# Design review: a minibinder against a DUF4375 domain-containing protein

The target was a DUF4375 domain-containing protein from Campylobacterales.

Target sequence: MSLSETQKQTIKASTELYRSEITQINSWIYNEADDERCDQLYLLRALCSIEHGNRIGLFNDDEASEEYFEEVAKEVNRYFHEKDDAELFDDISILEDDVRERYFENPAKEKQAILNALKLSF

Starting binder sequence: MDEPISEEEIDRLFDLQDRAVIRFTREAAEELAARLERAPSEALRELAGEYVDLGKQNPPKTRREQRAWERANYGRNMRFYAALEAAR

In silico complex, binder last:
């Protein structure tokens, strides 16, 4: 299926925004000494990935979108586990319904809440 | 003087780096290394070996390991971004 010019421009604009956000968040993570604040930055990064996927329509309904969802869901999963163990990245079963409803449907609300709590802005 | 790379290739290399480093996708690290080896920019080609090495690593399994991973990889990531911008 070929992409329309409008779809190409949407993908380009979203990619530029996502790249800018990720670069900034990675700098914040690098400089963050507090573990709890750093965990919130990891979640913020995952939410930006979800927003990007939403803007470009990636999650609508194919195998590639499911693979991307699993990658991002593992990143989000880190913040629902309280302990430092080997299962942090792999057990996404508890997240699938909650992640799709809470974070994939409206990531912007959660994203802004994290920015406010950390007193950060892009 | 190195030949500029297209905006499409810049976006592709960034996406591969993001997937390889942030989301620990081994296939993305392997593809990124292969593309860097044949990149027209010497700065990008010089980074290829570091992404070959990245593709051999296991992803961090704990929050503590992830923090160590992020700190250890930040310098390479910044060199990658600088090389990508210079190749524009």
């Amino acid at each position: 299926m070929s992409l329309s010019e409008t779809q190409k421009q949407t993908i380009k604009a979203s990619t530029e925004l996502y790249r800018s956000e990720i670069t900034q968040i990675n700098s914040w993570i690098y400089n963050e000494a507090d573990d709890e604040r750093c965990d919130q930055l990891y979640l913020l990064r995952a939410l930006c990935s979800i927003e990007h996927g939403n803007r470009i329509g990636l999650f609508n309904d194919d195998e590639a979108s499911e693979e991307y969802f699993e990658e991002v869901a593992k990143e989000v999963n880190r913040y629902f586990h309280e302990k430092d163990d080997a299962e942090l990245f792999d057990d996404i079963s508890i997240l699938e319904d909650d992640v799709r409803e809470r974070y994939f449907e409206n990531p912007a609300k959660e994203k802004q809440a994290i920015l406010n709590a950390l007193k950060l802005s892009f | 003087m190195d030949e500029p790379i297209s905006e499409e290739e810049i976006d592709r290399l960034f996406d591969l780096q993001d997937r390889a480093v942030i989301r620990f996708t081994r296939e993305a690290a392997e593809e990124l290394a292969a593309r860097l080896e044949r990149a027209p920019s010497e700065a990008l080609r010089e980074l290829a070996g570091e992404y070959v090495d990245l593709g051999k690593q296991n992803p961090p399994k704990t929050r503590r390991e992830q923090r160590a991973w992020e700190r250890a990889n930040y310098g390479r990531n910044m060199r990658f971004y600088a090389a990508l911008e210079a190749a524009r």

All structures and changes in binding described here were computed predictions, not laboratory measurements.

## Arg71 to Glu

Mutating binder Arg71 to Glu left predicted binding about the same, so the starting design remained the current lead. Arg71, in helix 4, had hydrogen-bonded to the backbone of target Glu32, whereas glutamate only grazed target Tyr30. Binder Arg67 took over the bond to Glu32 while giving up some of its other contacts, which may have cushioned the charge reversal.

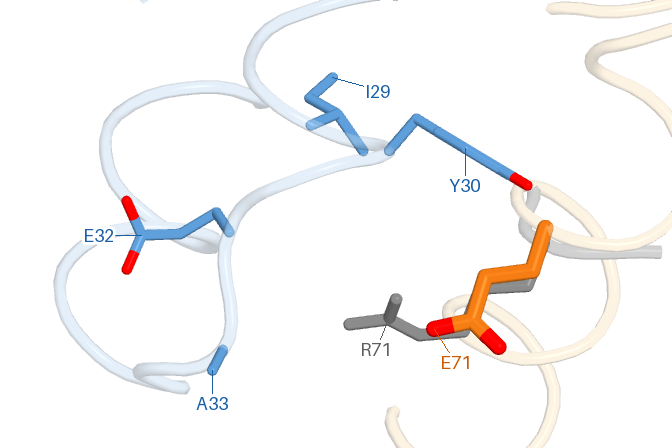
Arg71 to Glu near target Tyr30 and Glu32, with the old side chain in gray, the new one in orange and target residues in blue. Dashes in these pictures mark polar contacts in a single prediction; the text follows the consensus of the predictions, so the two can differ.

## Tyr74 to Ser

The Tyr74 to Ser variant outperformed the starting design in silico and became the current lead. The tyrosine, in helix 4, had rested against target Ser27 and Tyr30, and serine kept only the Tyr30 contact. Elsewhere, binder Glu7 gained a salt bridge to target Arg19, and binder Arg64 a backbone hydrogen bond to target Asp84. A smaller side chain may have let the binder settle more comfortably against the target.

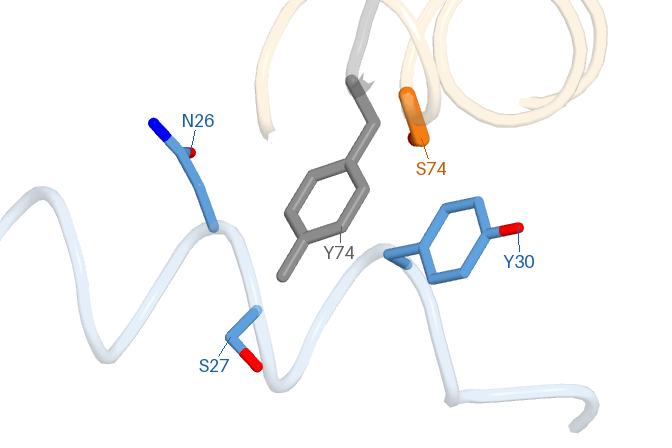
Tyr74 to Ser, with target Asn26, Ser27 and Tyr30.

## Ile22 to Thr

Changing binder Ile22 to Thr made little difference to predicted binding and was not kept. In helix 1, isoleucine had lain against target Arg45 and Glu75. The smaller, more polar threonine still reached Arg45, suggesting that this site did not need a fully hydrophobic side chain.

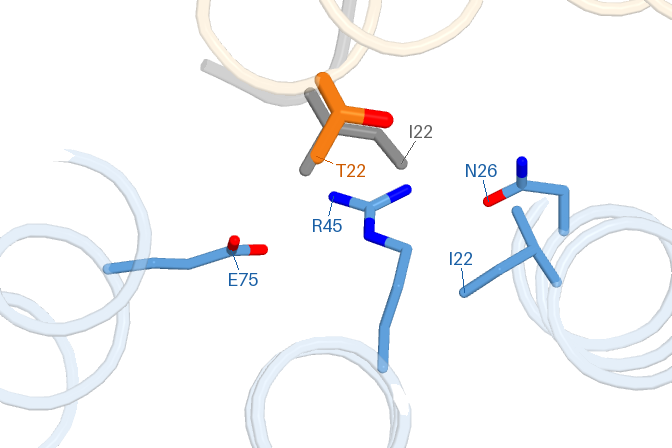
Binder Ile22 to Thr, beside target Arg45 and Glu75.

## Glu70 to Met

Glu70 to Met was predicted to impair binding, and the current lead stood. This helix 4 glutamate had contacted target Tyr42 and formed a salt bridge with target Arg45. Methionine lost both and lay against target Ile29 and Tyr30 instead, while binder Asp18 lost its hydrogen bond to target Tyr18. The new nonpolar contacts apparently did not make up for removing a polar group beside Tyr42.

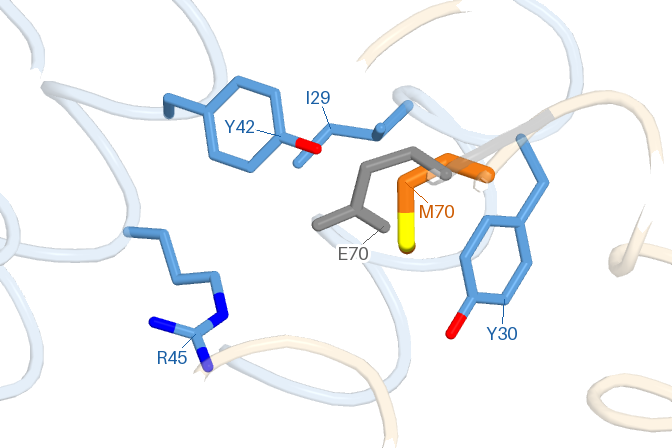
Glu70 to Met, among target Ile29, Tyr30, Tyr42 and Arg45.

## Lys61 to Arg, Ser74 to His and Met78 to Glu

The variant combining Lys61 to Arg, Ser74 to His and Met78 to Glu underperformed in silico and was dropped. In the binder's loop, Arg61 kept the backbone hydrogen bond to target Leu88, and in helix 4, His74 still met target Tyr30. Glu78, however, lost the contact that methionine had made with target Ser27. Either the charge at position 78 or the return of a ring at position 74 could have been costly, but neither was tested alone.

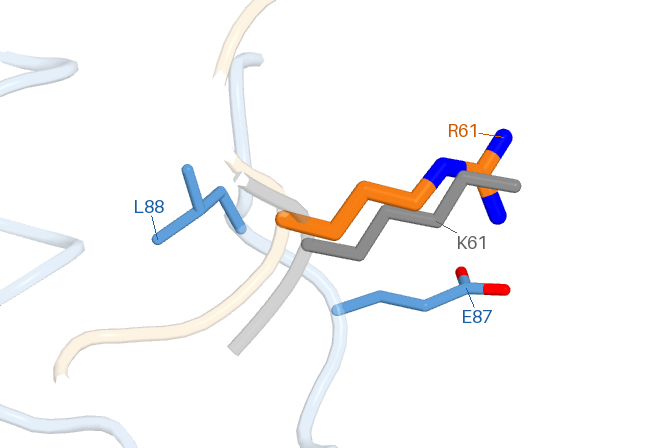
Lys61 to Arg, with target Glu87 and Leu88.

## Ile22 to Val, Arg23 to Asp and Met78 to Ile

Together, binder Ile22 to Val, Arg23 to Asp and Met78 to Ile were predicted to impair binding severely, and none was retained. The binder could no longer be placed reliably on the target, so its new contacts were unknown.

In the current lead, Arg23 of helix 1 hydrogen-bonded to target Ser49 and formed salt bridges with target Glu71 and Glu75. Putting an aspartate opposite those acids seemed the likeliest cause, although the milder mutations could also have contributed.

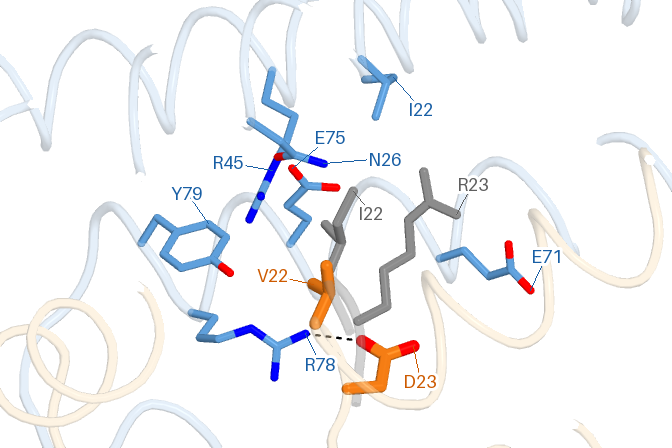
Binder Arg23 to Asp and Ile22 to Val, with target residues including Arg45, Glu71 and Glu75.

## Gln66 to Met

With Gln66 mutated to Met, the design underperformed the current lead in silico, so glutamine stayed. From helix 4, Gln66 had leaned on target Tyr42 and hydrogen-bonded to target Tyr79. Methionine touched both rings but lacked the amide for that bond, and the salt bridge from binder Glu7 to target Arg19 also disappeared. A polar group seemed to suit this site despite its aromatic surroundings.

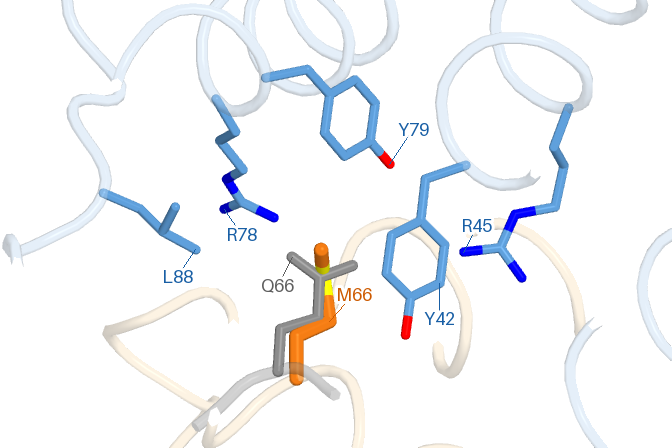
Gln66 to Met, with target Tyr42, Tyr79 and their neighbors.

## Asp18 to Pro

Asp18 to Pro was predicted to impair binding and was set aside. The aspartate had touched and hydrogen-bonded to target Tyr18, whereas proline found no lasting partner. Proline also lacks the backbone amide hydrogen that a helix relies on, so distortion of helix 1 may have mattered more than the lost bond.

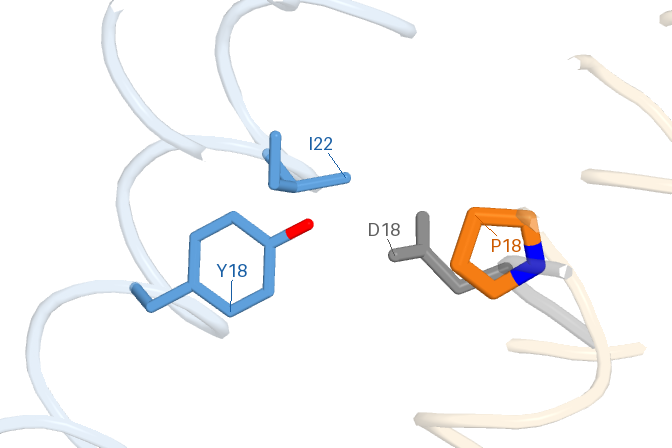
Asp18 to Pro, opposite target Tyr18 and Ile22.

## Glu70 to Asp

Shortening Glu70 to Asp was predicted to improve binding, and this variant, which also carried Ser74, became the current lead. Aspartate gave up the salt bridge to target Arg45, but hydrogen-bonded to target Tyr42 and nestled against that ring and target Ile29 and Tyr30.

Methionine had also reached Ile29 and Tyr30 and lost Arg45, with the opposite outcome. The comparison pointed to a short carboxylate engaging Tyr42 as the useful feature.

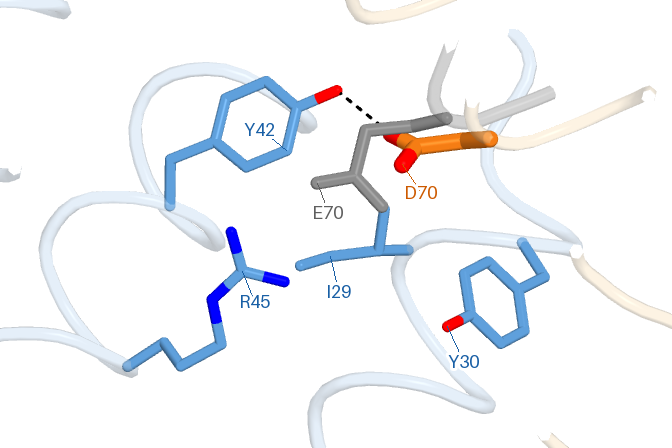
Glu70 to Asp, among target Ile29, Tyr30, Tyr42 and Arg45.

## Tyr81 to Leu

The Tyr81 to Leu variant underperformed in silico and was not adopted. The helix 4 tyrosine had rested on target Thr23 and hydrogen-bonded to target Asn26. Leucine made no stable contact, probably because it was shorter and had no hydroxyl. The salt bridge between binder Arg23 and target Glu71 was lost as well.

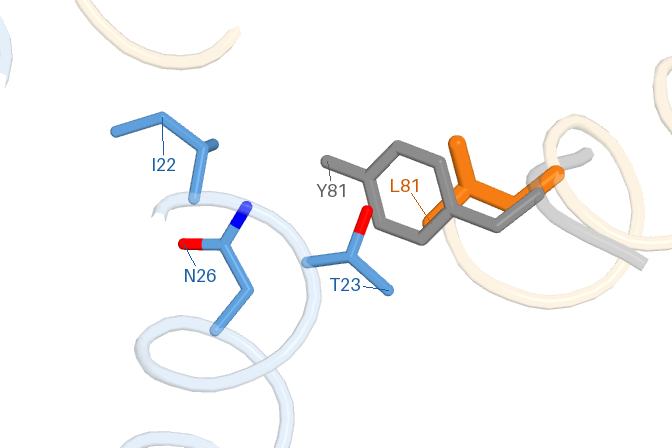
Tyr81 to Leu, with target Ile22, Thr23 and Asn26.

## Arg88 to Leu

Predicted binding was essentially unchanged by Arg88 to Leu, and the current lead kept its arginine. This C-terminal binder residue had sat near target Arg19, bringing like charges together. Leucine removed the positive side chain and only brushed Arg19, so any repulsion at the chain's end had probably cost little.

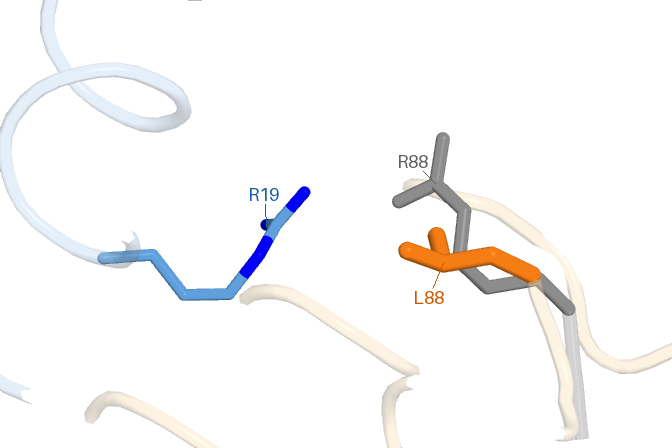
Arg88 to Leu, near target Arg19.

## Asp18 to Val, Lys61 to Arg and Tyr81 to Leu

Combining Asp18 to Val, Lys61 to Arg and Tyr81 to Leu gave a variant roughly level with the current lead in silico, which was not carried forward. Val18 lost the hydrogen bond to target Tyr18, Arg61 made only glancing contact with target Lys83 and Ala86, and Leu81 skimmed target Thr23 without bonding to Asn26. Since Leu81 alone had been unfavorable, one or both of the other mutations may have compensated, though the contacts did not clearly show how.

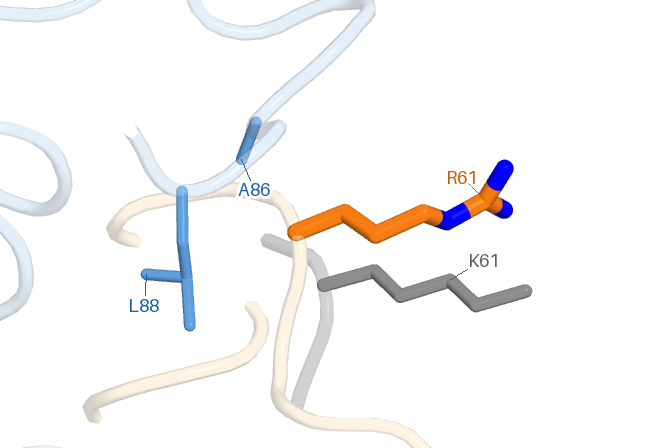
Lys61 to Arg, with target Ala86 and Leu88.

## Pro60 to Trp

Mutating Pro60 to Trp was predicted to impair binding, so proline was retained. The backbone of this loop residue had hydrogen-bonded to target Arg78. Tryptophan lost that bond and, for all its bulk, scarcely reached target Leu88. Binder Arg23 also lost its salt bridge to target Glu71. Proline's rigid ring may have held the loop in a shape suited to Arg78.

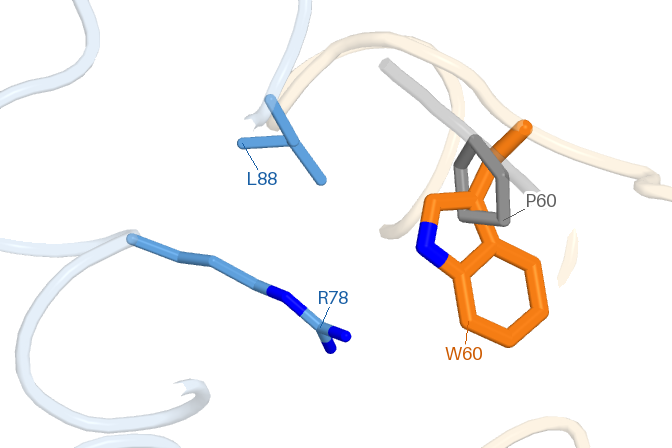
Pro60 to Trp, with target Arg78 and Leu88.

## Arg67 to Leu

Arg67 to Leu underperformed the current lead in silico and was discarded. From helix 4, arginine had formed a salt bridge with target Asp35, hydrogen-bonded to the backbone of target Glu32 and lain along target Cys38 and Tyr42. Leucine preserved only the Cys38 contact. This acidic part of the target appeared to favor both arginine's reach and its charged tip.

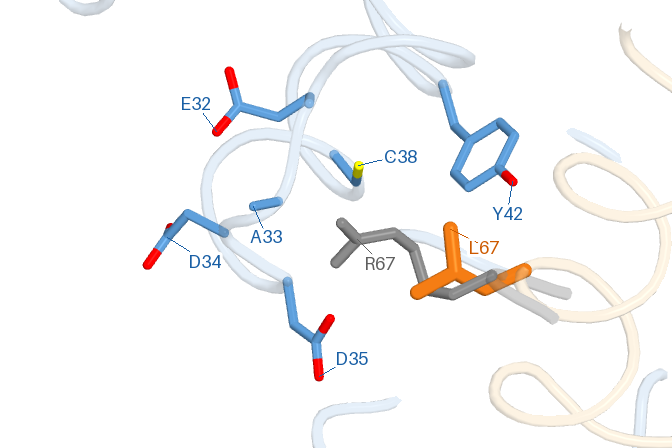
Arg67 to Leu, with target residues including Glu32, Asp35, Cys38 and Tyr42.

## Pro60 to Ala

The Pro60 to Ala mutation was predicted to impair binding, leaving the current lead in place. Alanine lost the backbone hydrogen bond to target Arg78 and made no persistent contact of its own. Because small and large replacements had both lost that bond, loop geometry was a more plausible explanation than crowding.

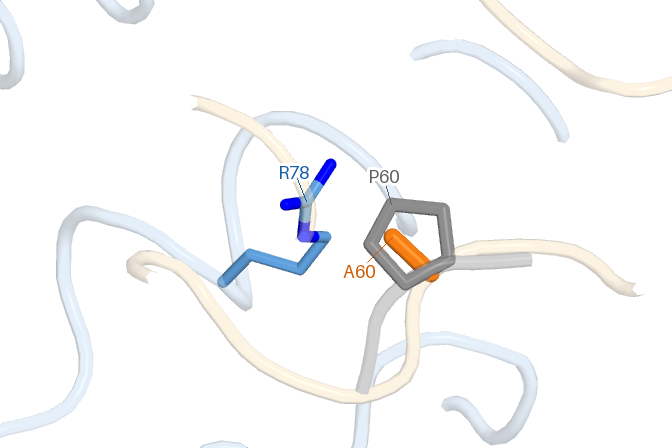
Pro60 to Ala, beside target Arg78.

## Asp11 to Tyr

Changing Asp11 to Tyr produced a variant that underperformed in silico and was not kept. In helix 1, aspartate had touched target Thr15 and formed a salt bridge with target Arg19. Tyrosine spread across target Lys12, Thr15 and Glu16 and hydrogen-bonded to Glu16. Although binder Glu85 picked up Arg19, the broader contact apparently did not repay the loss of the Asp11 salt bridge and of that between binder Arg23 and target Glu71.

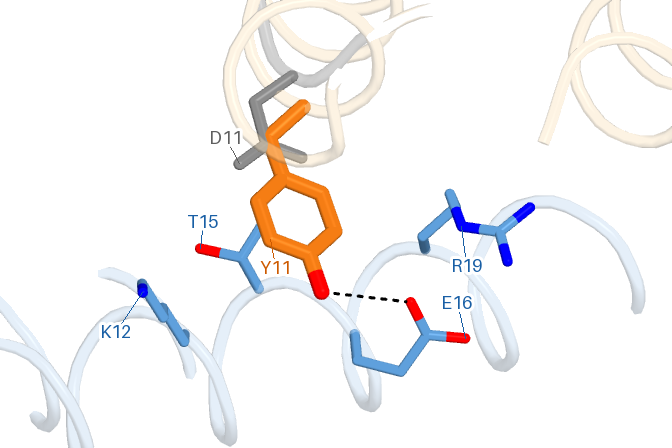
Asp11 to Tyr, with target Lys12, Thr15, Glu16 and Arg19.

## Asp18 to Val, Lys61 to Arg and Asn73 to Ser

Asp18 to Val, Lys61 to Arg and Asn73 to Ser were together predicted to improve binding, and the variant became the current lead. Val18 exchanged the hydrogen bond to target Tyr18 for light contact with target Tyr18 and Ile22. Arg61 formed a backbone hydrogen bond with target Leu88, which lysine had only grazed in the preceding lead. Binder position 73, in helix 4, had no consistent target contact before or after.

The loop bond may have helped, but it did not require arginine, as lysine had made it in an earlier lead. No single mutation could be credited.

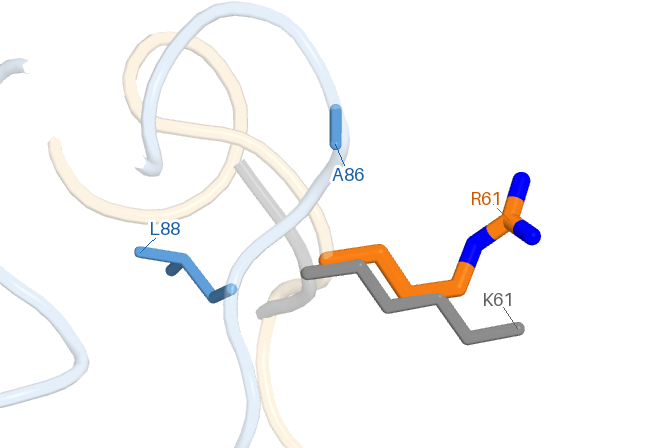
Lys61 to Arg, alongside target Ala86 and Leu88.

## The resulting design

That last variant was the best overall and far outperformed the starting design in silico, with a confidently predicted interface. It carried Asp18 to Val, Lys61 to Arg, Glu70 to Asp, Asn73 to Ser and Tyr74 to Ser.

Final binder sequence: MDEPISEEEIDRLFDLQVRAVIRFTREAAEELAARLERAPSEALRELAGEYVDLGKQNPPRTRREQRAWDRASSGRNMRFYAALEAAR

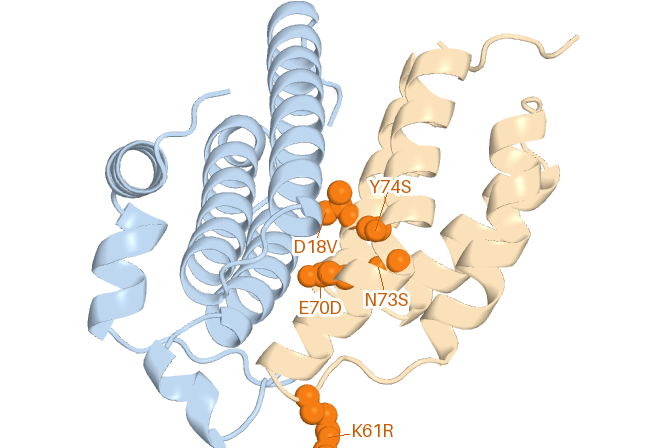
The whole final complex, with the target in pale blue, the binder in pale orange and side chains that differ from the start as orange spheres.

## What this target wants from a binder

The predictions favored complementary charges: binder Arg23 against target Glu71 and Glu75, binder Arg67 against target Asp35, and binder Asp11 against target Arg19. In the final model, binder Arg63 also paired with target Asp39 and Asp84, and binder Phe14 covered target Tyr18, Arg19 and Ile22, although neither position was mutated.

Around target Tyr30 and Tyr42, the predictions favored compact polar side chains on helix 4, namely aspartate at 70 and serine at 74, the only mutations that helped on their own. They also preferred the binder's hydrogen-bonding Gln66 and Tyr81 to nonpolar substitutes, and Pro60 in the loop facing target Arg78. Binder positions 22, 71 and 88 each tolerated the single mutation tried, and position 18 accepted valine in combination.

The predictions argued against proline at binder position 18, replacing Pro60 and, on evidence from combined mutations only, acids at 23 or 78. Most consistently, they disfavored trading a salt bridge or hydrogen bond at binder positions 11, 66, 67, 70 or 81 for a more hydrophobic side chain.